# Designing a minibinder for a Caulobacter hemerythrin domain protein

Target sequence: MFTAKKVCLALAAVVATAAGGMARAEAGPHEIPQSIAVEHAETLERLSALAKHKGPVGIEARKAVDLFRRHIAREEEYILPPLTLLPVLADGKVTPDMAWAVKMTDRVKADRELIFEEHTRVTDAMNALRVAGLKAHDKQAVEFAEAAATDSLNDIELMEPTVVMIGDYLHAKLPAQ

Starting binder sequence: MSDEKEDKQIKELMEWAEYLGKFVGNIMKDSDSDDKDDDDSDFKKLLEMILYALIVMFYKLLYLLFRRLFRRKKRQ

The target is a hemerythrin domain-containing protein from Caulobacter sp. S6. Its mostly helical site includes the nonpolar Leu86, Leu89, Leu158, Pro161 and Met165, along with Tyr169 and the charged Asp151, Asp155 and Lys173. The 76-residue binder lays two helices against it.

All structures and binding outcomes here are predicted from modeled complexes, not measured. Each mutant is built on the template, meaning the best design so far, and compared with it.

## Mutant 1

Is binding better after Glu12→Leu + Trp16→Val + Tyr19→Trp? Binder Glu12 grazes target Ser35, Trp16 rests on target Leu83 and Leu86, and Tyr19 covers target Leu86, Pro87 and Ala90.

Prediction: No, it is far worse, and the template stays. No reliable bound arrangement emerges. Shrinking Trp16 may leave the target's leucines uncovered, though the other substitutions could contribute.

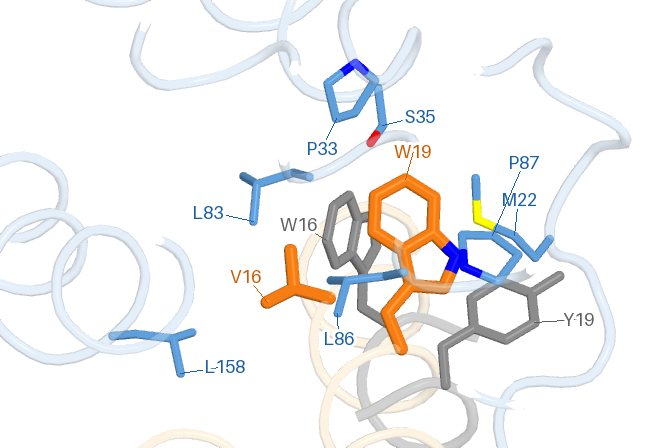
Tyr19→Trp and Trp16→Val, with old side chains gray, new ones orange, and target residues including Leu83, Leu86 and Pro87 blue. These views use one predicted model apiece and draw its polar contacts as dashes; the text goes by what most predictions agree on, which may be fewer bonds.

## Mutant 2

Does binding rise after Glu18→Ala? The glutamate only brushes target Val15, Ala16, Ala19 and Met22.

Prediction: No, it stays about flat, and the substitution is dropped. Alanine settles against target Ala19, while binder Lys22 gains a salt bridge to target Asp91 and binder Ile50 meets target Thr162. The glutamate seems to contribute little.

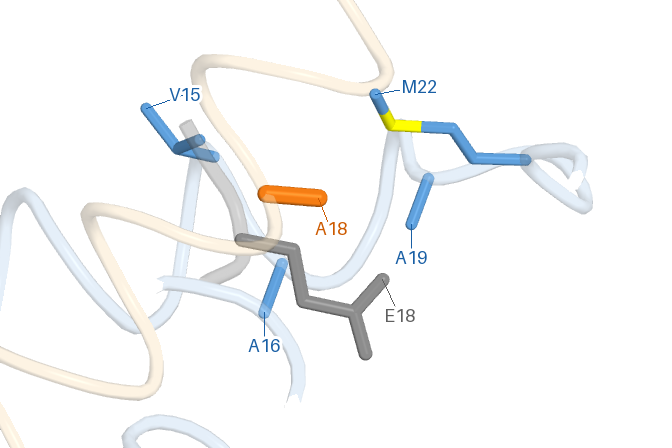
Glu18→Ala beside target Val15, Ala16, Ala19 and Met22.

## Mutant 3

Would Glu12→Asp + Ala17→Ser + Phe23→Asp outcompete the template? Binder Glu12 skims target Ser35, Ala17 touches target Val15, and Phe23 sits among target Leu86, Leu89, Met165, Ile166 and Tyr169.

Prediction: No, it would plausibly lose by a wide margin. The complex cannot be modeled with confidence. The likeliest cause, though not isolated, is replacing an aromatic ring with a charge in a hydrophobic pocket.

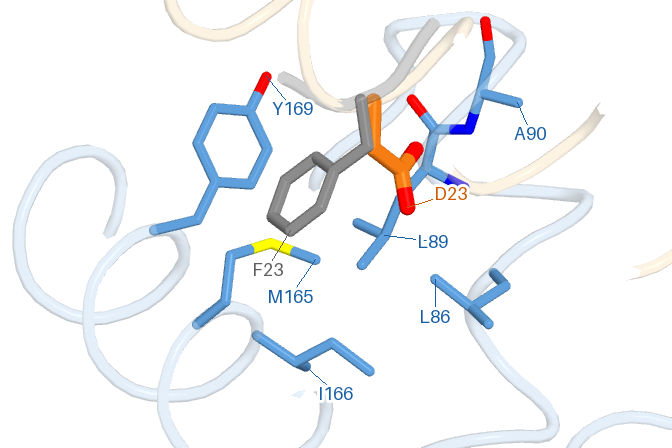
Phe23→Asp among target Leu86, Leu89, Met165, Ile166 and Tyr169.

## Mutant 4

Would Glu15→Arg hurt the binder's grip? The glutamate lies against target Met22.

Prediction: No, binding should hold steady, and the template stays. Arginine keeps that contact, and binder Glu12 gains a hydrogen bond to target Ser35. Either side chain can offer methionine its carbon stem, so charge probably matters little here.

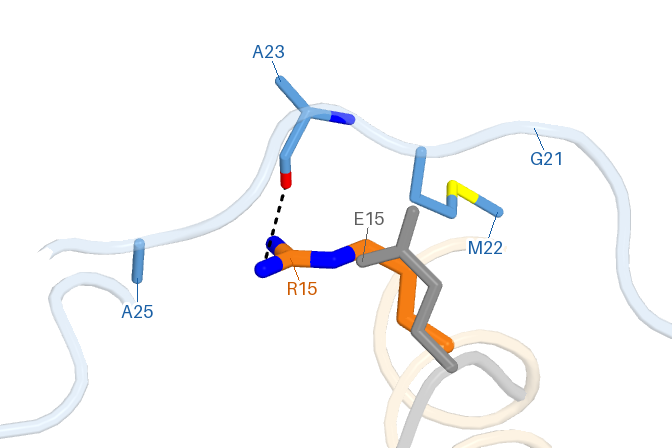
Glu15→Arg near target Gly21, Met22 and Ala23.

## Mutant 5

Does Glu12→Leu + Tyr19→Asn + Tyr63→Asn improve recognition of the target? Binder Glu12 lightly touches target Ser35, Tyr19 covers target Leu86, Pro87 and Ala90, and Tyr63, on the second helix, grazes target Thr150 and Asp151.

Prediction: No, recognition is essentially unaffected, and nothing is carried forward. Leu12 contacts target Ser35 and Leu153, Asn19 keeps the tyrosine's partners and adds target Met22, and Asn63 has no lasting contact. Binder Trp16 trades target Leu86 for Leu158 and Met159. Neither tyrosine seems essential, and Leu12 alone is unlikely to explain mutant 1.

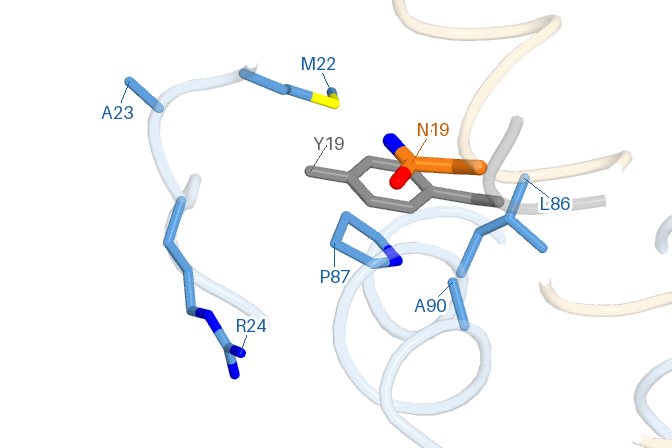
Tyr19→Asn with target Met22, Leu86, Pro87 and Ala90.

## Mutant 6

Is binding better after Ile27→Val? This isoleucine, late in the first helix, presses on target Met165 and Tyr169.

Prediction: Better, yes, and this becomes the template. Valine keeps both partners, and binder Leu46 gains contact with target Pro161. Being one carbon smaller, valine may let the neighboring helix seat more comfortably.

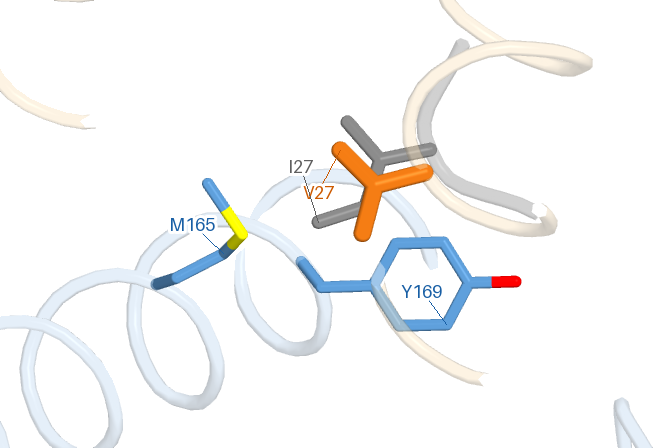
Ile27→Val beside target Met165 and Tyr169.

## Mutant 7

Does binding rise after Leu20→Glu + Asn26→Thr + Leu46→Phe? Binder Leu20 contacts target Thr162, Asn26 hydrogen-bonds to the target backbone at Leu89 and Ala90, and Leu46 lies on target Pro161, Val164 and Met165.

Prediction: No, it falls steeply, and the template stays. The binder finds no dependable placement. A buried charge, lost hydrogen bonds or crowding by the new ring could each be responsible.

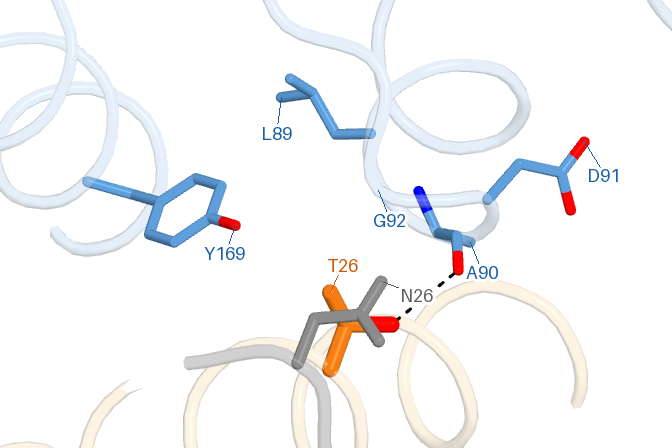
Asn26→Thr near target Leu89, Ala90, Asp91 and Gly92.

## Mutant 8

Would Leu13→Met + Tyr19→Asp + Leu20→Val outcompete the template? Binder Leu13 has no consistent partner, Tyr19 touches target Met22, Leu86, Pro87 and Ala90, and Leu20 meets target Thr162.

Prediction: Yes, plausibly it would, and all three substitutions join the template. Met13 reaches target Leu153, Asp19 retains target Leu86, Pro87 and Ala90, and Val20 only skims target Leu86 and Thr162. Binder Phe43 picks up target Met165, while binder Met57 leaves target Leu158. The new nonpolar contacts may account for the gain, but no single substitution can be credited.

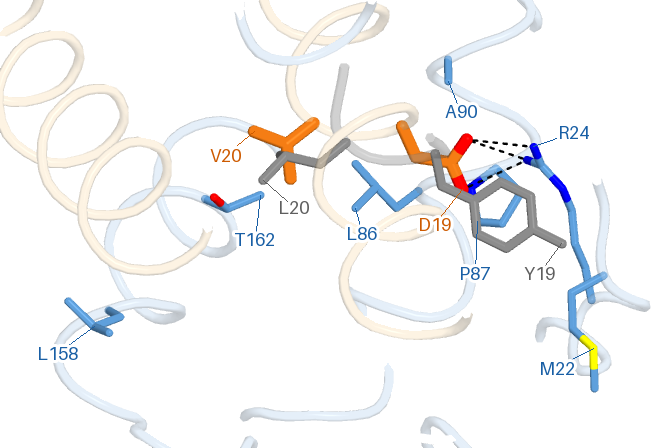
Tyr19→Asp and Leu20→Val with target Leu86, Pro87, Ala90 and Thr162.

## Mutant 9

Would Met49→Phe hurt the binder's grip? This second-helix methionine rests on target Pro161.

Prediction: Yes, it would weaken binding, so methionine stays. Phenylalanine touches the same proline, and binder Glu18 gains contact with target Ala19. The contacts do not explain the loss; perhaps a flexible chain fits better than a rigid ring.

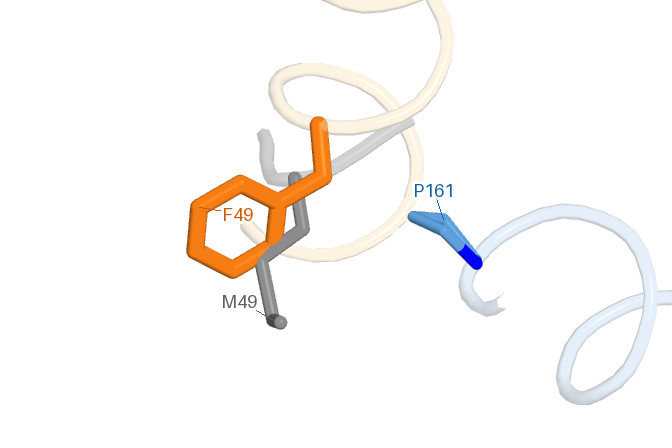
Met49→Phe beside target Pro161.

## Mutant 10

Does Lys22→Arg + Leu47→Ala + Leu64→Arg improve recognition? Binder Lys22 lies against target Ala90, Leu47 brushes target Cys8 and Met165, and Leu64 makes no stable contact.

Prediction: Yes, recognition improves, and this mutant becomes the template. Arg22 forms a salt bridge with target Asp91 and a hydrogen bond to the backbone of target Ala90. Arg64 engages both the charge and the backbone of target Asp151.

The binder shifts, bringing its Val24 onto target Met165 and its Phe43 onto target Asp168 and Tyr169, while its residues 12, 14 and 15 lose interactions. Pairing arginines with acidic residues plausibly helps, although the three effects cannot be separated.

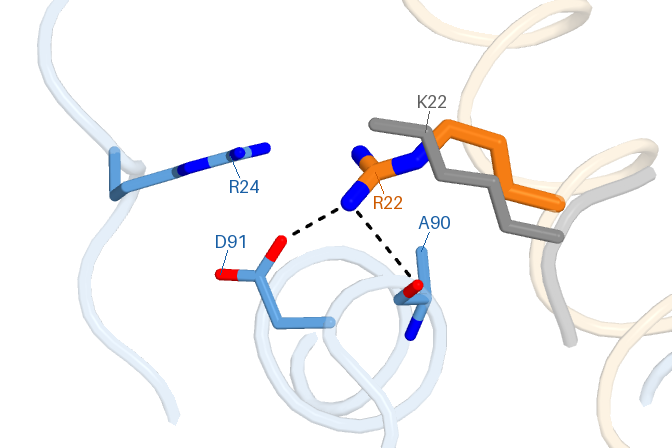
Lys22→Arg near target Arg24, Ala90 and Asp91.

## Mutant 11

Is binding better after Met13→Ile + Val20→Leu + Arg22→Ile? Binder Met13 contacts target Leu153, Val20 grazes target Leu86, Leu158 and Thr162, and Arg22 bonds with target Ala90 and Asp91.

Prediction: Not better; it is about unchanged, and the template stays. The binder shifts, with Ile13 still on target Leu153 and Leu20 fitting against target Leu86 and Thr162. Ile22 touches target Ala90 without the polar bonds. Added packing, including binder Trp16 on target Met159, may offset their loss.

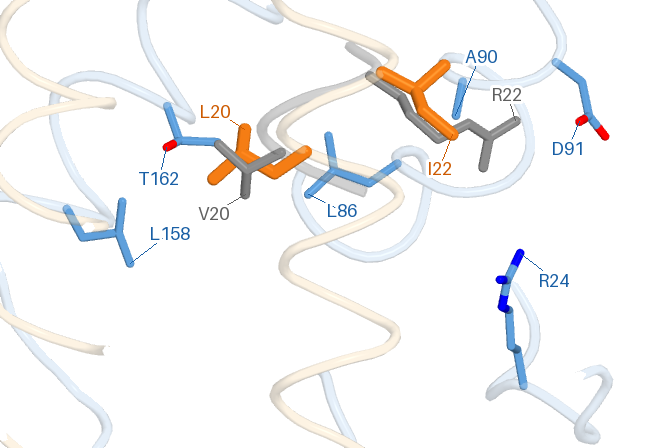
Arg22→Ile and Val20→Leu with target Leu86, Ala90, Asp91 and Thr162.

## Mutant 12

Does binding rise after Gln9→Glu + Asn26→Gly + Ala47→Thr? Binder Gln9 rests on target Leu153, Asn26 bonds to the target backbone at Leu89 and Ala90, and Ala47 skims target Met165.

Prediction: No, it falls, and the mutant is set aside. Glu9 hardly reaches target Leu153, Gly26 loses the hydrogen bonds, and Thr47 remains marginal. Despite some new contacts elsewhere, binder Asp30 and Phe43 stop packing against target Tyr169. Glycine is a reasonable suspect, since it lacks a side chain and tends to loosen helices.

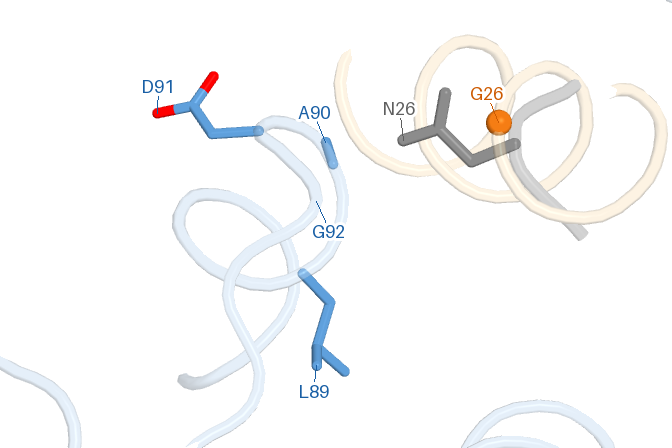
Asn26→Gly beside target Leu89, Ala90, Asp91 and Gly92.

## Mutant 13

Would Val20→Leu + Met49→Lys + Arg64→Tyr outcompete the template? Binder Val20 brushes target Leu86, Leu158 and Thr162, Met49 contacts target Pro161, and Arg64 pairs with target Asp151.

Prediction: No, plausibly it would lose. The binder shifts, Leu20 meets the valine's neighbors more fully, and Lys49 keeps the proline contact. Tyr64 merely grazes target Thr150 and Asp151. Since leucine appears tolerated at 20, the lost salt bridge or the new charge beside proline is the likelier cause.

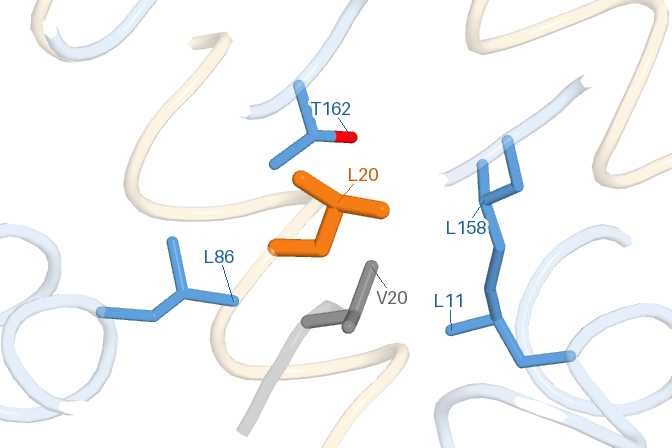
Val20→Leu among target Leu86, Leu158 and Thr162.

## Mutant 14

Would Arg22→Trp hurt the binder's grip? The arginine bonds to the backbone of target Ala90 and pairs with target Asp91.

Prediction: Yes, it would weaken binding, so arginine stays. Tryptophan touches target Leu9 and Ala90 but makes neither polar bond. Binder Arg64 also loses its backbone hydrogen bond, though binder Glu15 gains a salt bridge to target Arg24. Mutant 11 gives up the same Arg22 bonds without a net penalty, so tryptophan's bulk or the absence of compensating substitutions may matter.

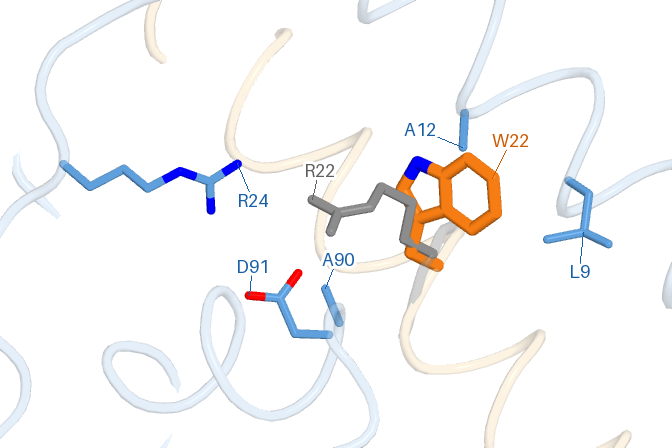
Arg22→Trp near target Leu9, Ala90 and Asp91.

## Mutant 15

Does Val27→Tyr + Asp30→Thr + Leu51→Ser improve recognition? Binder Val27 sits on target Met165 and Tyr169, Asp30 hydrogen-bonds to target Tyr169 and pairs with target Lys173, and Leu51 has no regular partner.

Prediction: No, recognition worsens, and the template stays. Tyr27 adds target Asp168, Thr30 loses both polar bonds, and Ser51 remains unengaged. Binder Phe43 leaves target Asp168 and Tyr169, and binder Arg22 loses its backbone hydrogen bond. Crowding by tyrosine and the missing charge pair are both plausible causes.

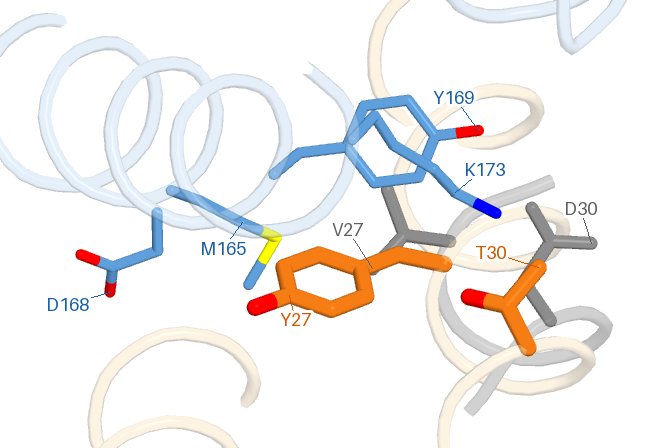
Val27→Tyr and Asp30→Thr with target Met165, Asp168, Tyr169 and Lys173.

## Mutant 16

Is binding better after Met14→Leu + Glu18→Gln + Glu48→Gln? Binder Met14 grazes target Val14, Glu18 skims target Val15, Ala18, Ala19 and Gly20, and Glu48 makes no lasting contact.

Prediction: Not better; it is about unchanged, and none is kept. Leu14 sits more firmly on target Val14, while the glutamines touch little or nothing. These positions appear peripheral.

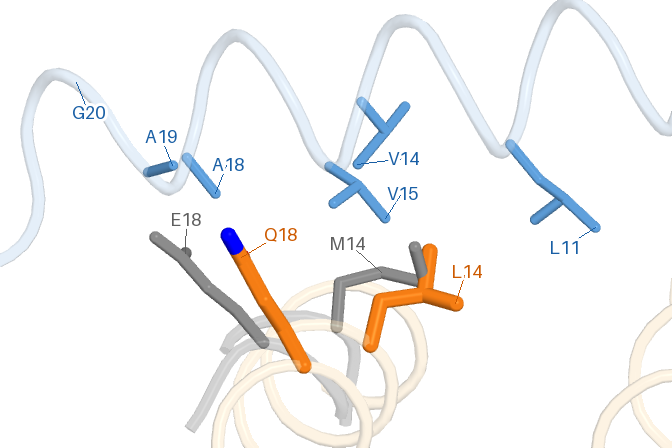
Glu18→Gln and Met14→Leu beside target Val14, Val15 and Ala19.

## What does this target want from a binder?

Mutant 10 is the overall best, predicted to bind far better than the starting design, with a confidently modeled interface. It carries Leu13→Met + Tyr19→Asp + Leu20→Val + Lys22→Arg + Ile27→Val + Leu47→Ala + Leu64→Arg.

Final binder sequence: MSDEKEDKQIKEMMEWAEDVGRFVGNVMKDSDSDDKDDDDSDFKKLAEMILYALIVMFYKLLYRLFRRLFRRKKRQ

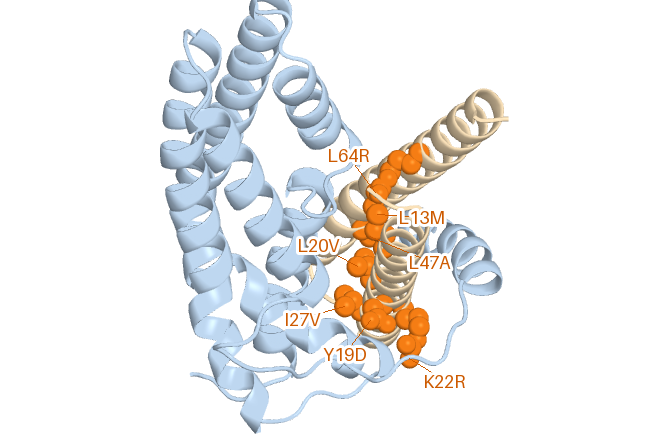
The final complex, with the target pale blue, the binder pale orange, and side chains that differ from the start as orange spheres.

The predictions favor a nonpolar center. Binder Trp16 and Phe23 place aromatic rings around target Leu86, while binder Phe43, Leu46, Met49 and Ile50 cover the target helix from Pro161 to Tyr169. Fit seems to count for more than size: single substitutions favor valine over isoleucine at 27 and methionine over phenylalanine at 49.

Around that center, they favor complementary polar groups: binder Arg22 for target Asp91, Arg64 for target Asp151, Asp30 for target Lys173, and Asn26 for the target backbone at Leu89 and Ala90. Most of this evidence comes from combined substitutions. Binder positions 15 and 18 look tolerant, and 19 accepts small polar side chains.

The predictions argue against aromatic replacements at binder positions 22 and 49. With less certainty about individual causes, they also discourage shrinking Trp16, placing acids at 20 or 23, enlarging Val27, and removing the polar bonds at 26, 30 and 64.